# Fitting a minibinder to the strand edge of a DUF922 protein

A tryptophan sits partway along a β-strand of a DUF922 domain-containing protein from Salegentibacter, with a helix running nearby. That strand and helix formed the site for a 77-residue minibinder. The structures here were computed rather than measured, and the effect of each swap was inferred from how a prediction model scored the interface.

Target sequence: MKGYCFLLILIFTLSVFAQENDKISWNAEESLSWNDFKASPKKHLPYKANTNSGLSFSWNATENSSGIELNYEVGSNFYPNRSWVKEIEEVDYLLAHEQLHFDITELHARKLRKALENYEPGPKMKKELNDIYFEIEQQRRQLQNRFDKETNHSINKEAEFKWRVFIKQELEKLSEFSS

Starting binder: RRRRRRRRRRRRRRLKKRLAELDDRDEEFVEEVLKKLESFDDENFYMKIEGHIEYTSDDGYDYFFKITIFMDTKRLE

Backbone model:
Amino acid sequence: MKGYCFLLILIFTLSVFAQENDKISWNAEESLSWNDFKASPKKHLPYKANTNSGLSFSWNATENSSGIELNYEVGSNFYPNRSWVKEIEEVDYLLAHEQLHFDITELHARKLRKALENYEPGPKMKKELNDIYFEIEQQRRQLQNRFDKETNHSINKEAEFKWRVFIKQELEKLSEFSS
Amino acid sequence: RRRRRRRRRRRRRRLKKRLAELDDRDEEFVEEVLKKLESFDDENFYMKIEGHIEYTSDDGYDYFFKITIFMDTKRLE
Repeated sequence: MKGYCFLLILIFTLSVFAQENDKISWNAEESLSWNDFKASPKKHLPYKANTNSGLSFSWNATENSSGIELNYEVGSNFYPNRSWVKEIEEVDYLLAHEQLHFDITELHARKLRKALENYEPGPKMKKELNDIYFEIEQQRRQLQNRFDKETNHSINKEAEFKWRVFIKQELEKLSEFSS
Repeated sequence: RRRRRRRRRRRRRRLKKRLAELDDRDEEFVEEVLKKLESFDDENFYMKIEGHIEYTSDDGYDYFFKITIFMDTKRLE
């Protein structure tokens, strides 16, 4: 006469999902190629290429009377259908600039993973997790903008090579937080 | 029977508070969830809570949020 039934009550909050697009996960051993840049170029803009890359953050928690168990996954993603190049004249140099935009996104994926490792679930877990994501996202956007400003969108080669060293060093510092 | 009513009231209060802490929902939806749970006698519940945020552009992000509530149920004769 002993019976256990689990009643599943589904509660949805539906946000707008953009139409699903292909994405490429950052990979230390496999760099972007120009074939990955599939969007139509924005010819009115003065620069020759554009990388669209960003962070994805999924989390799940089980909460009962004993506490909360939280799991998460952070992605560093390049979006081919939102990334473009005007002319493929060259070249390893310009491609390395666009790759560094993706490397900056990976750096922030590692920073987000580090922040989440230190997170203790609290009463307002949804808000707290969202706040962590957007704090890191603000840093990512600021560094991306600073990179293009200081290199004049790849034109300043001296700044470009300093940035390559800088980002490589920052990634190395956070190598334990790679996916 | 008096114990059962106290347990149900405590459970209702706990769940209402927890839903408000996790997400700002309209009152009608919260009451609908609480009403569905009134038929169960067990004070214990657990939840699976899921969230997602993904960059799409500097002006936009995709996300969702989902709560699934599980109750351990017992039938009364």

In the starting model, the binder's first strand paired with the target's strand through backbone hydrogen bonds to Leu55, Phe57, Trp59, Ala61 and Glu63. Its second strand lay against the target's helix and greasy N-terminal segment, while its first helix reached the target's Glu63 and Pro123.

## Round 1: E21Y/F45Q

With E21Y/F45Q, the design was predicted to bind far more weakly. The binder's Glu21, in the first helix, had rested against the target's Pro123, and its Phe45, in the first strand, had only grazed the target's Glu63 and Asn64. The model could not place the variant reliably, so there were no new contacts to interpret. A bulky ring at 21 or the loss of one at 45 could each have been responsible.

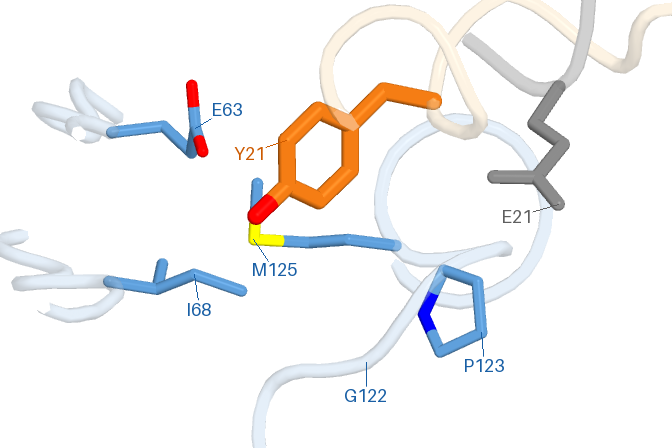
E21Y near the target's Glu63, Pro123 and Met125, with the old side chain gray, the new one orange and target residues blue. The close-ups each come from a single predicted structure, whose polar contacts are dashed; some don't hold up in repeat predictions, and the text doesn't count them.

## Round 2: H52A/F64W

The calculation strongly disfavored H52A/F64W. The binder's His52 had hydrogen-bonded to the target's Ser58, which alanine's methyl group cannot do, and Ala52 found no lasting partner. On the second strand, Phe64 had touched the target's Phe17, whereas the larger Trp64 met the target's Asn60 in a different binding pose. Either swap might have upset the original arrangement.

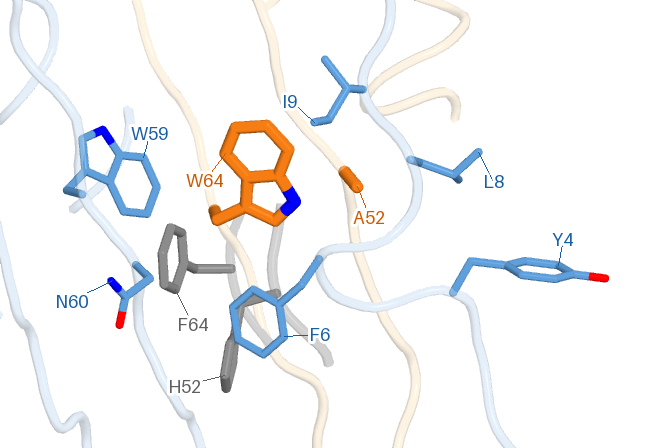
H52A/F64W with the target's Phe6, Trp59 and Asn60, the old binder laid onto the new pose.

## Round 3: M47W/Y61R

M47W/Y61R made a much poorer predicted binder. The binder's Met47 had paired with the target's Glu63 at one end of the shared sheet. Its Tyr61 had lain against the target's helical Tyr133, Phe134 and Glu137, also hydrogen-bonding to the glutamate. No dependable pose emerged. Tryptophan may have crowded the strand, or arginine may have been a poor substitute for a ring among aromatic neighbors.

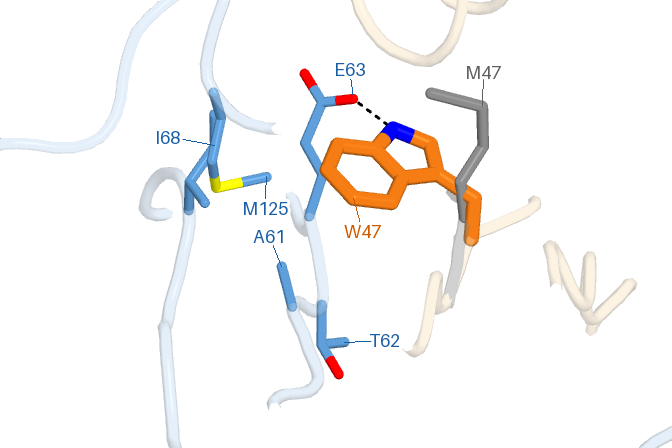
M47W beside the target's Ala61, Thr62, Glu63 and Met125.

## Round 4: Y61A/T68L

Predicted binding was sharply reduced by Y61A/T68L. The binder's Ala61 lost all of tyrosine's contacts with the target helix and merely brushed the target's Val16. Farther along the second strand, Leu68 touched the target's Ile9, where threonine had touched Leu8 and Leu10. Both variants lacking Tyr61 had fared badly, suggesting that its ring and hydroxyl mattered, though each carried a second swap.

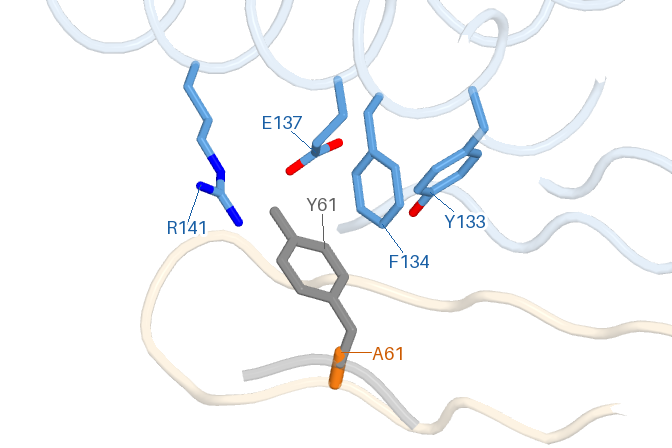
Y61A facing the target's Tyr133, Phe134, Glu137 and Arg141.

## Round 5: D26S/M47L

D26S/M47L left predicted binding essentially unchanged. The binder's loop position 26 had no stable target contact as either aspartate or serine. Leu47, close to methionine in size and greasiness, kept both the backbone bond and the packing with the target's Glu63. The starting sequence remained the best design so far.

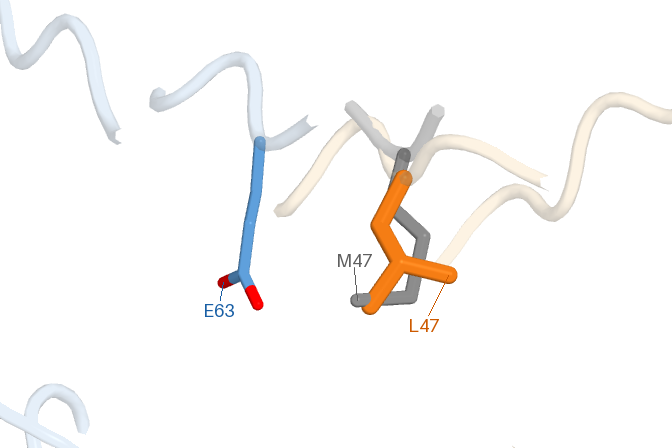
M47L next to the target's Glu63.

## Round 6: F65Y/K66V

F65Y/K66V was inferior by the score. The binder's Phe65 had nestled against the target's Trp59 and Lys126 and made a backbone bond to its Thr13. Tyr65 retained only Lys126, while the short Val66 gave up lysine's contacts with the target's Leu10 and Phe12. The added hydroxyl may have suited the space beside the tryptophan poorly, but the neighboring swap could also have loosened the strand.

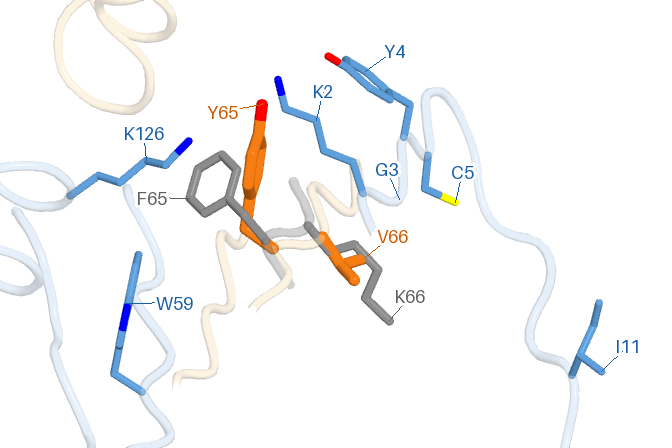
F65Y/K66V with the target's Ile11, Trp59 and Lys126.

## Round 7: R25M/I67D

The R25M/I67D variant was predicted to bind much more weakly. The binder's loop residue Arg25 had hydrogen-bonded to the target's Thr13 and the backbone of Phe12, and its Ile67 had paired with and leaned on the target's Ile11. The model settled on no trustworthy pose. Methionine lacks arginine's hydrogen-bond donors, and aspartate put a charge at a greasy strand position, which might also have disturbed the binder's own fold.

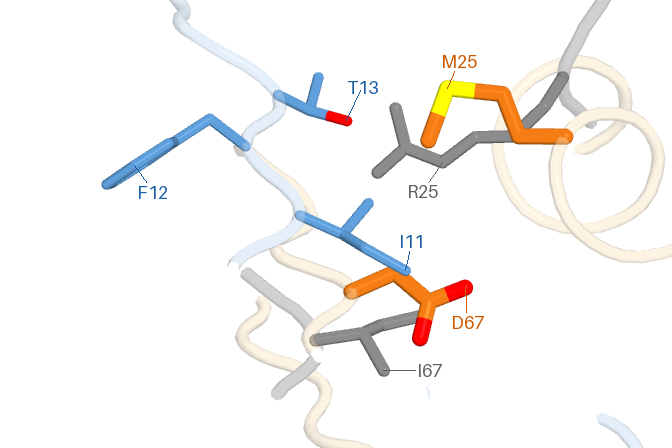
R25M/I67D near the target's Ile11, Phe12 and Thr13, the variant laid onto the earlier design's pose.

## Round 8: I53A/Y55N

I53A/Y55N was disfavored by the calculation. Both binder positions kept their backbone pairing with the target strand, but the smaller side chains covered less surface. Ile53 had reached the target's Asn130, Tyr133 and Phe134, while alanine reached only Tyr133. Asn55 gained a hydrogen bond to the target's Glu137 but lost tyrosine's packing on Ser53, Gly54 and Arg140. Strand pairing apparently could not make up for the lost bulk.

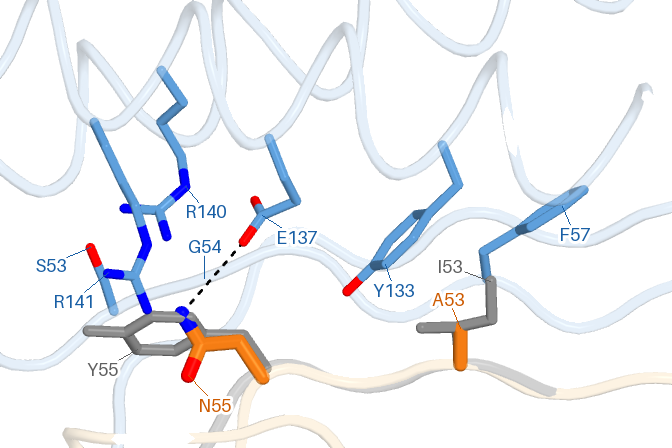
I53A/Y55N among the target's Gly54, Phe57, Tyr133, Glu137 and Arg140.

## Round 9: Y46A/M47L

Y46A/M47L was predicted to bind more tightly and became the best design so far. The binder's Ala46 still touched the target's Asn64, though no longer Thr62, and Leu47 preserved the contacts with the target's Glu63. Since M47L had made no apparent difference alongside D26S, removing the tyrosine was the likelier cause, although it was never tested alone. No added contact explained the gain. Both swaps were carried forward.

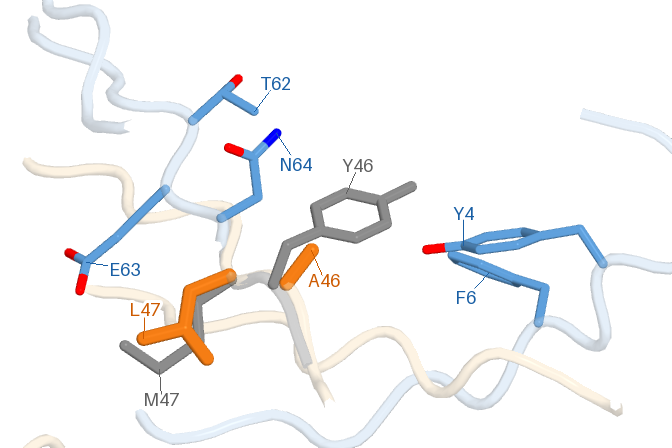
Y46A/M47L alongside the target's Thr62, Glu63 and Asn64.

## Round 10: R18I/M71Q

Predicted binding improved with R18I/M71Q, and both swaps joined the best design so far. The binder's Arg18 had formed a salt bridge with the target's Glu63 and a hydrogen bond to the backbone of Pro123. Ile18 packed against both residues instead, a natural role for a nonpolar side chain beside a proline ring. The binder's Arg11 picked up a salt bridge to Glu63 and touched the target's Asn64 and Ser65, so the acid still had a partner.

At the end of the second strand, Gln71 lost methionine's faint contact with the target's Tyr4 and Cys5. The helix may have seated better, but the two swaps were not separated.

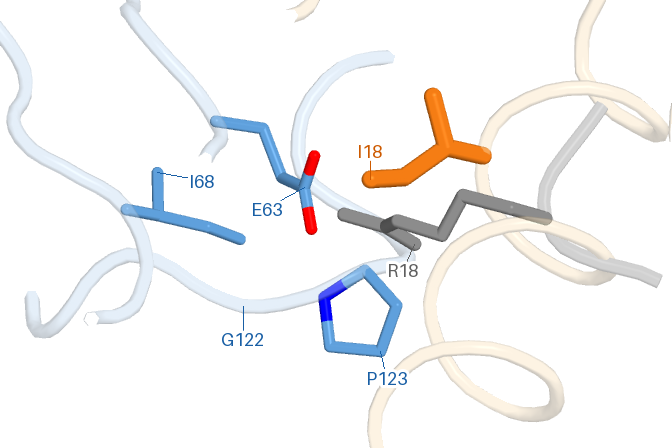
R18I with the target's Glu63, Ile68, Gly122 and Pro123.

## Round 11: E27N/Y55P

E27N/Y55P was far inferior by the score. The binder's position 27, in the second helix, made no consistent target contact before or after. Pro55, lacking an amide hydrogen, lost the backbone pairing with the target's Leu55, along with tyrosine's packing on Ser53 and Arg140. It lay against the target's Gly54 and Tyr79 and made a backbone bond to Arg82. The pose also shifted, and the binder's Glu21 lost its hold on the target's Lys126.

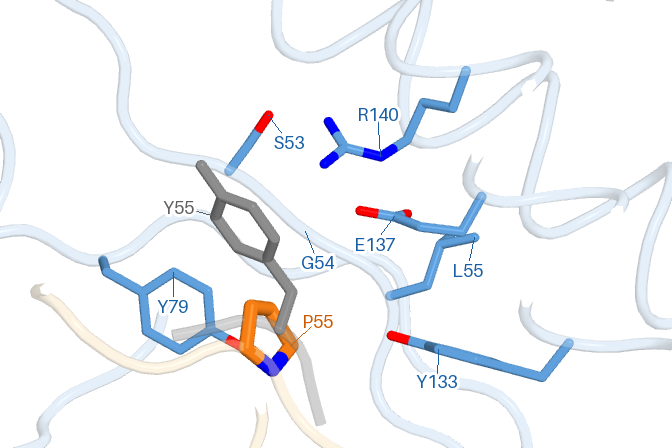
Y55P near the target's Gly54, Leu55, Tyr79 and Arg140.

## Round 12: A20E/Y55P

For A20E/Y55P, predicted binding was about level with the best design so far, and neither swap was kept. The binder's helix position 20 stayed clear of the target, and Pro55 made the same contacts as in round 11. Proline therefore could not by itself explain that round's drop. The difference may have come from the accompanying swaps or the earlier shift in pose, which the local contacts could not resolve.

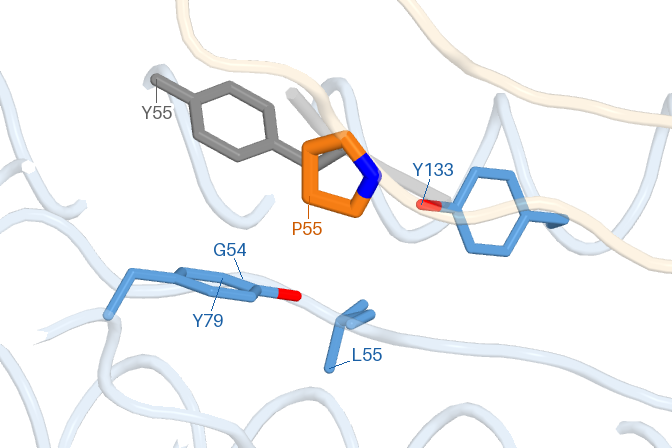
Y55P with the target's Gly54, Leu55, Tyr79 and Tyr133, the old binder laid onto the new pose.

## Round 13: K48V/F65Y

K48V/F65Y gave a poorer predicted binder. The binder's position 48 only skimmed the target strand as either lysine or valine. Tyr65 kept the target's Trp59 and Lys126 this time, adding a hydrogen bond to Asn130 and a backbone bond to Thr13. However, the binder's Asp23 lost its salt bridge to Lys126, and its Glu21 lost a backbone bond to the same lysine. Those losses may have outweighed the new bonds.

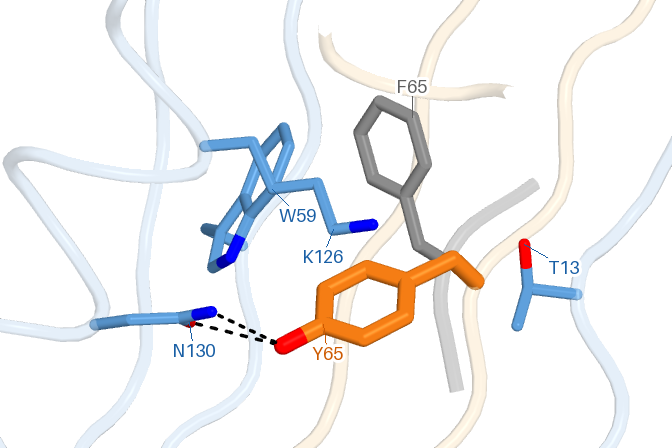
F65Y among the target's Thr13, Trp59, Lys126 and Asn130, the old binder laid onto the new pose.

## Round 14: Y63E/F65Y

Y63E/F65Y was predicted to bind more weakly. The binder's Tyr63 no longer had a regular target partner, and its replacement set a charged side chain against the target's nonpolar Phe134. Tyr65 touched the target's Leu14, Trp59 and Lys126 and again bonded to Asn130, while the salt bridge from the binder's Asp23 to Lys126 again disappeared. F65Y had now been disfavored with three different companions, suggesting that the hydroxyl disturbed the fit around Trp59 and Lys126.

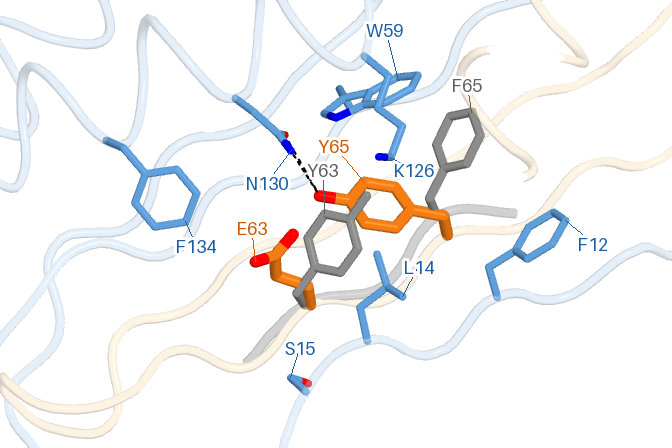
Y63E/F65Y with the target's Trp59, Lys126, Asn130 and Phe134, the old binder laid onto the new pose.

## Round 15: E21L/I53L

The calculation heavily disfavored E21L/I53L. The binder's Leu53 reproduced isoleucine's contacts. Its Glu21, however, had hydrogen-bonded to the backbone of the target's Lys126 and Lys127, near the start of a helix, where a carboxylate is well suited. Leu21 instead packed on the target's Ile68, Gly122 and Met125 and made backbone bonds to Met125 and Lys126. The pose shifted, and the binder's Arg11 lost its salt bridge to the target's Glu63. Position 21 looked the likelier cause, though it was not isolated.

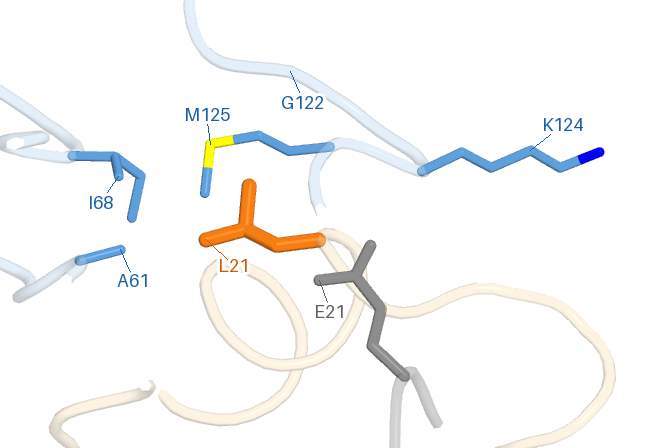
E21L near the target's Ile68, Gly122, Lys124 and Met125, the old binder laid onto the new pose.

## The final design

The best design overall came from round 10 and carried R18I/Y46A/M47L/M71Q. It was a better predicted binder than the start, with a confidently modelled interface that no longer included the target's greasy N-terminal segment.

Final binder: RRRRRRRRRRRRRRLKKILAELDDRDEEFVEEVLKKLESFDDENFALKIEGHIEYTSDDGYDYFFKITIFQDTKRLE

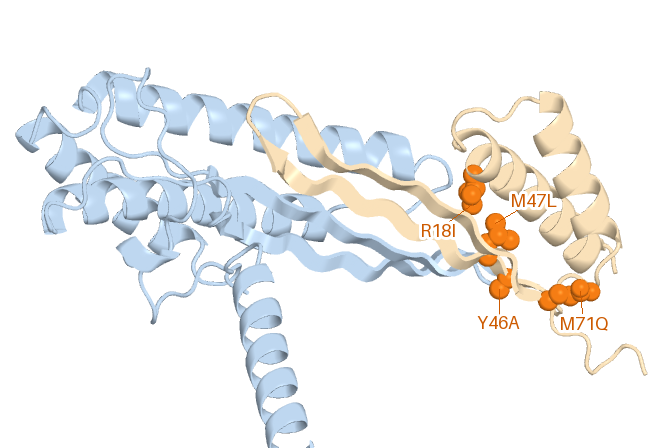
The final complex, with the target pale blue, the binder pale orange and the side chains that differ from the start shown as orange spheres.

## What this target wants

The predictions favor a binder strand that pairs with the target from Leu55 to Glu63, here through binder positions 47, 49, 51, 53 and 55. They favor nonpolar bulk around that strand: the binder's Ile49 and Phe65 against the target's Trp59, and its Ile53 and Tyr61 against the target's Tyr133 and Phe134. The hydroxyl of Tyr61 also reaches the target's Glu137 and Arg141. Binder position 55 held tyrosine but tolerated proline in one setting, and the best design had a small residue at 46 and leucine at 47.

Around the binder's first helix, the favored pattern is a nonpolar residue at 18 against the target's Pro123, arginines at 11 and 14 for its Glu63, and acids at 21 and 23 for the region around its Lys126.

Because every swap came in a pair, the cautions are inferences. The predictions argue against replacing the binder's Tyr61 or Glu21, adding a hydroxyl at 65, shrinking 53 and 55 together, or putting a charge at 67.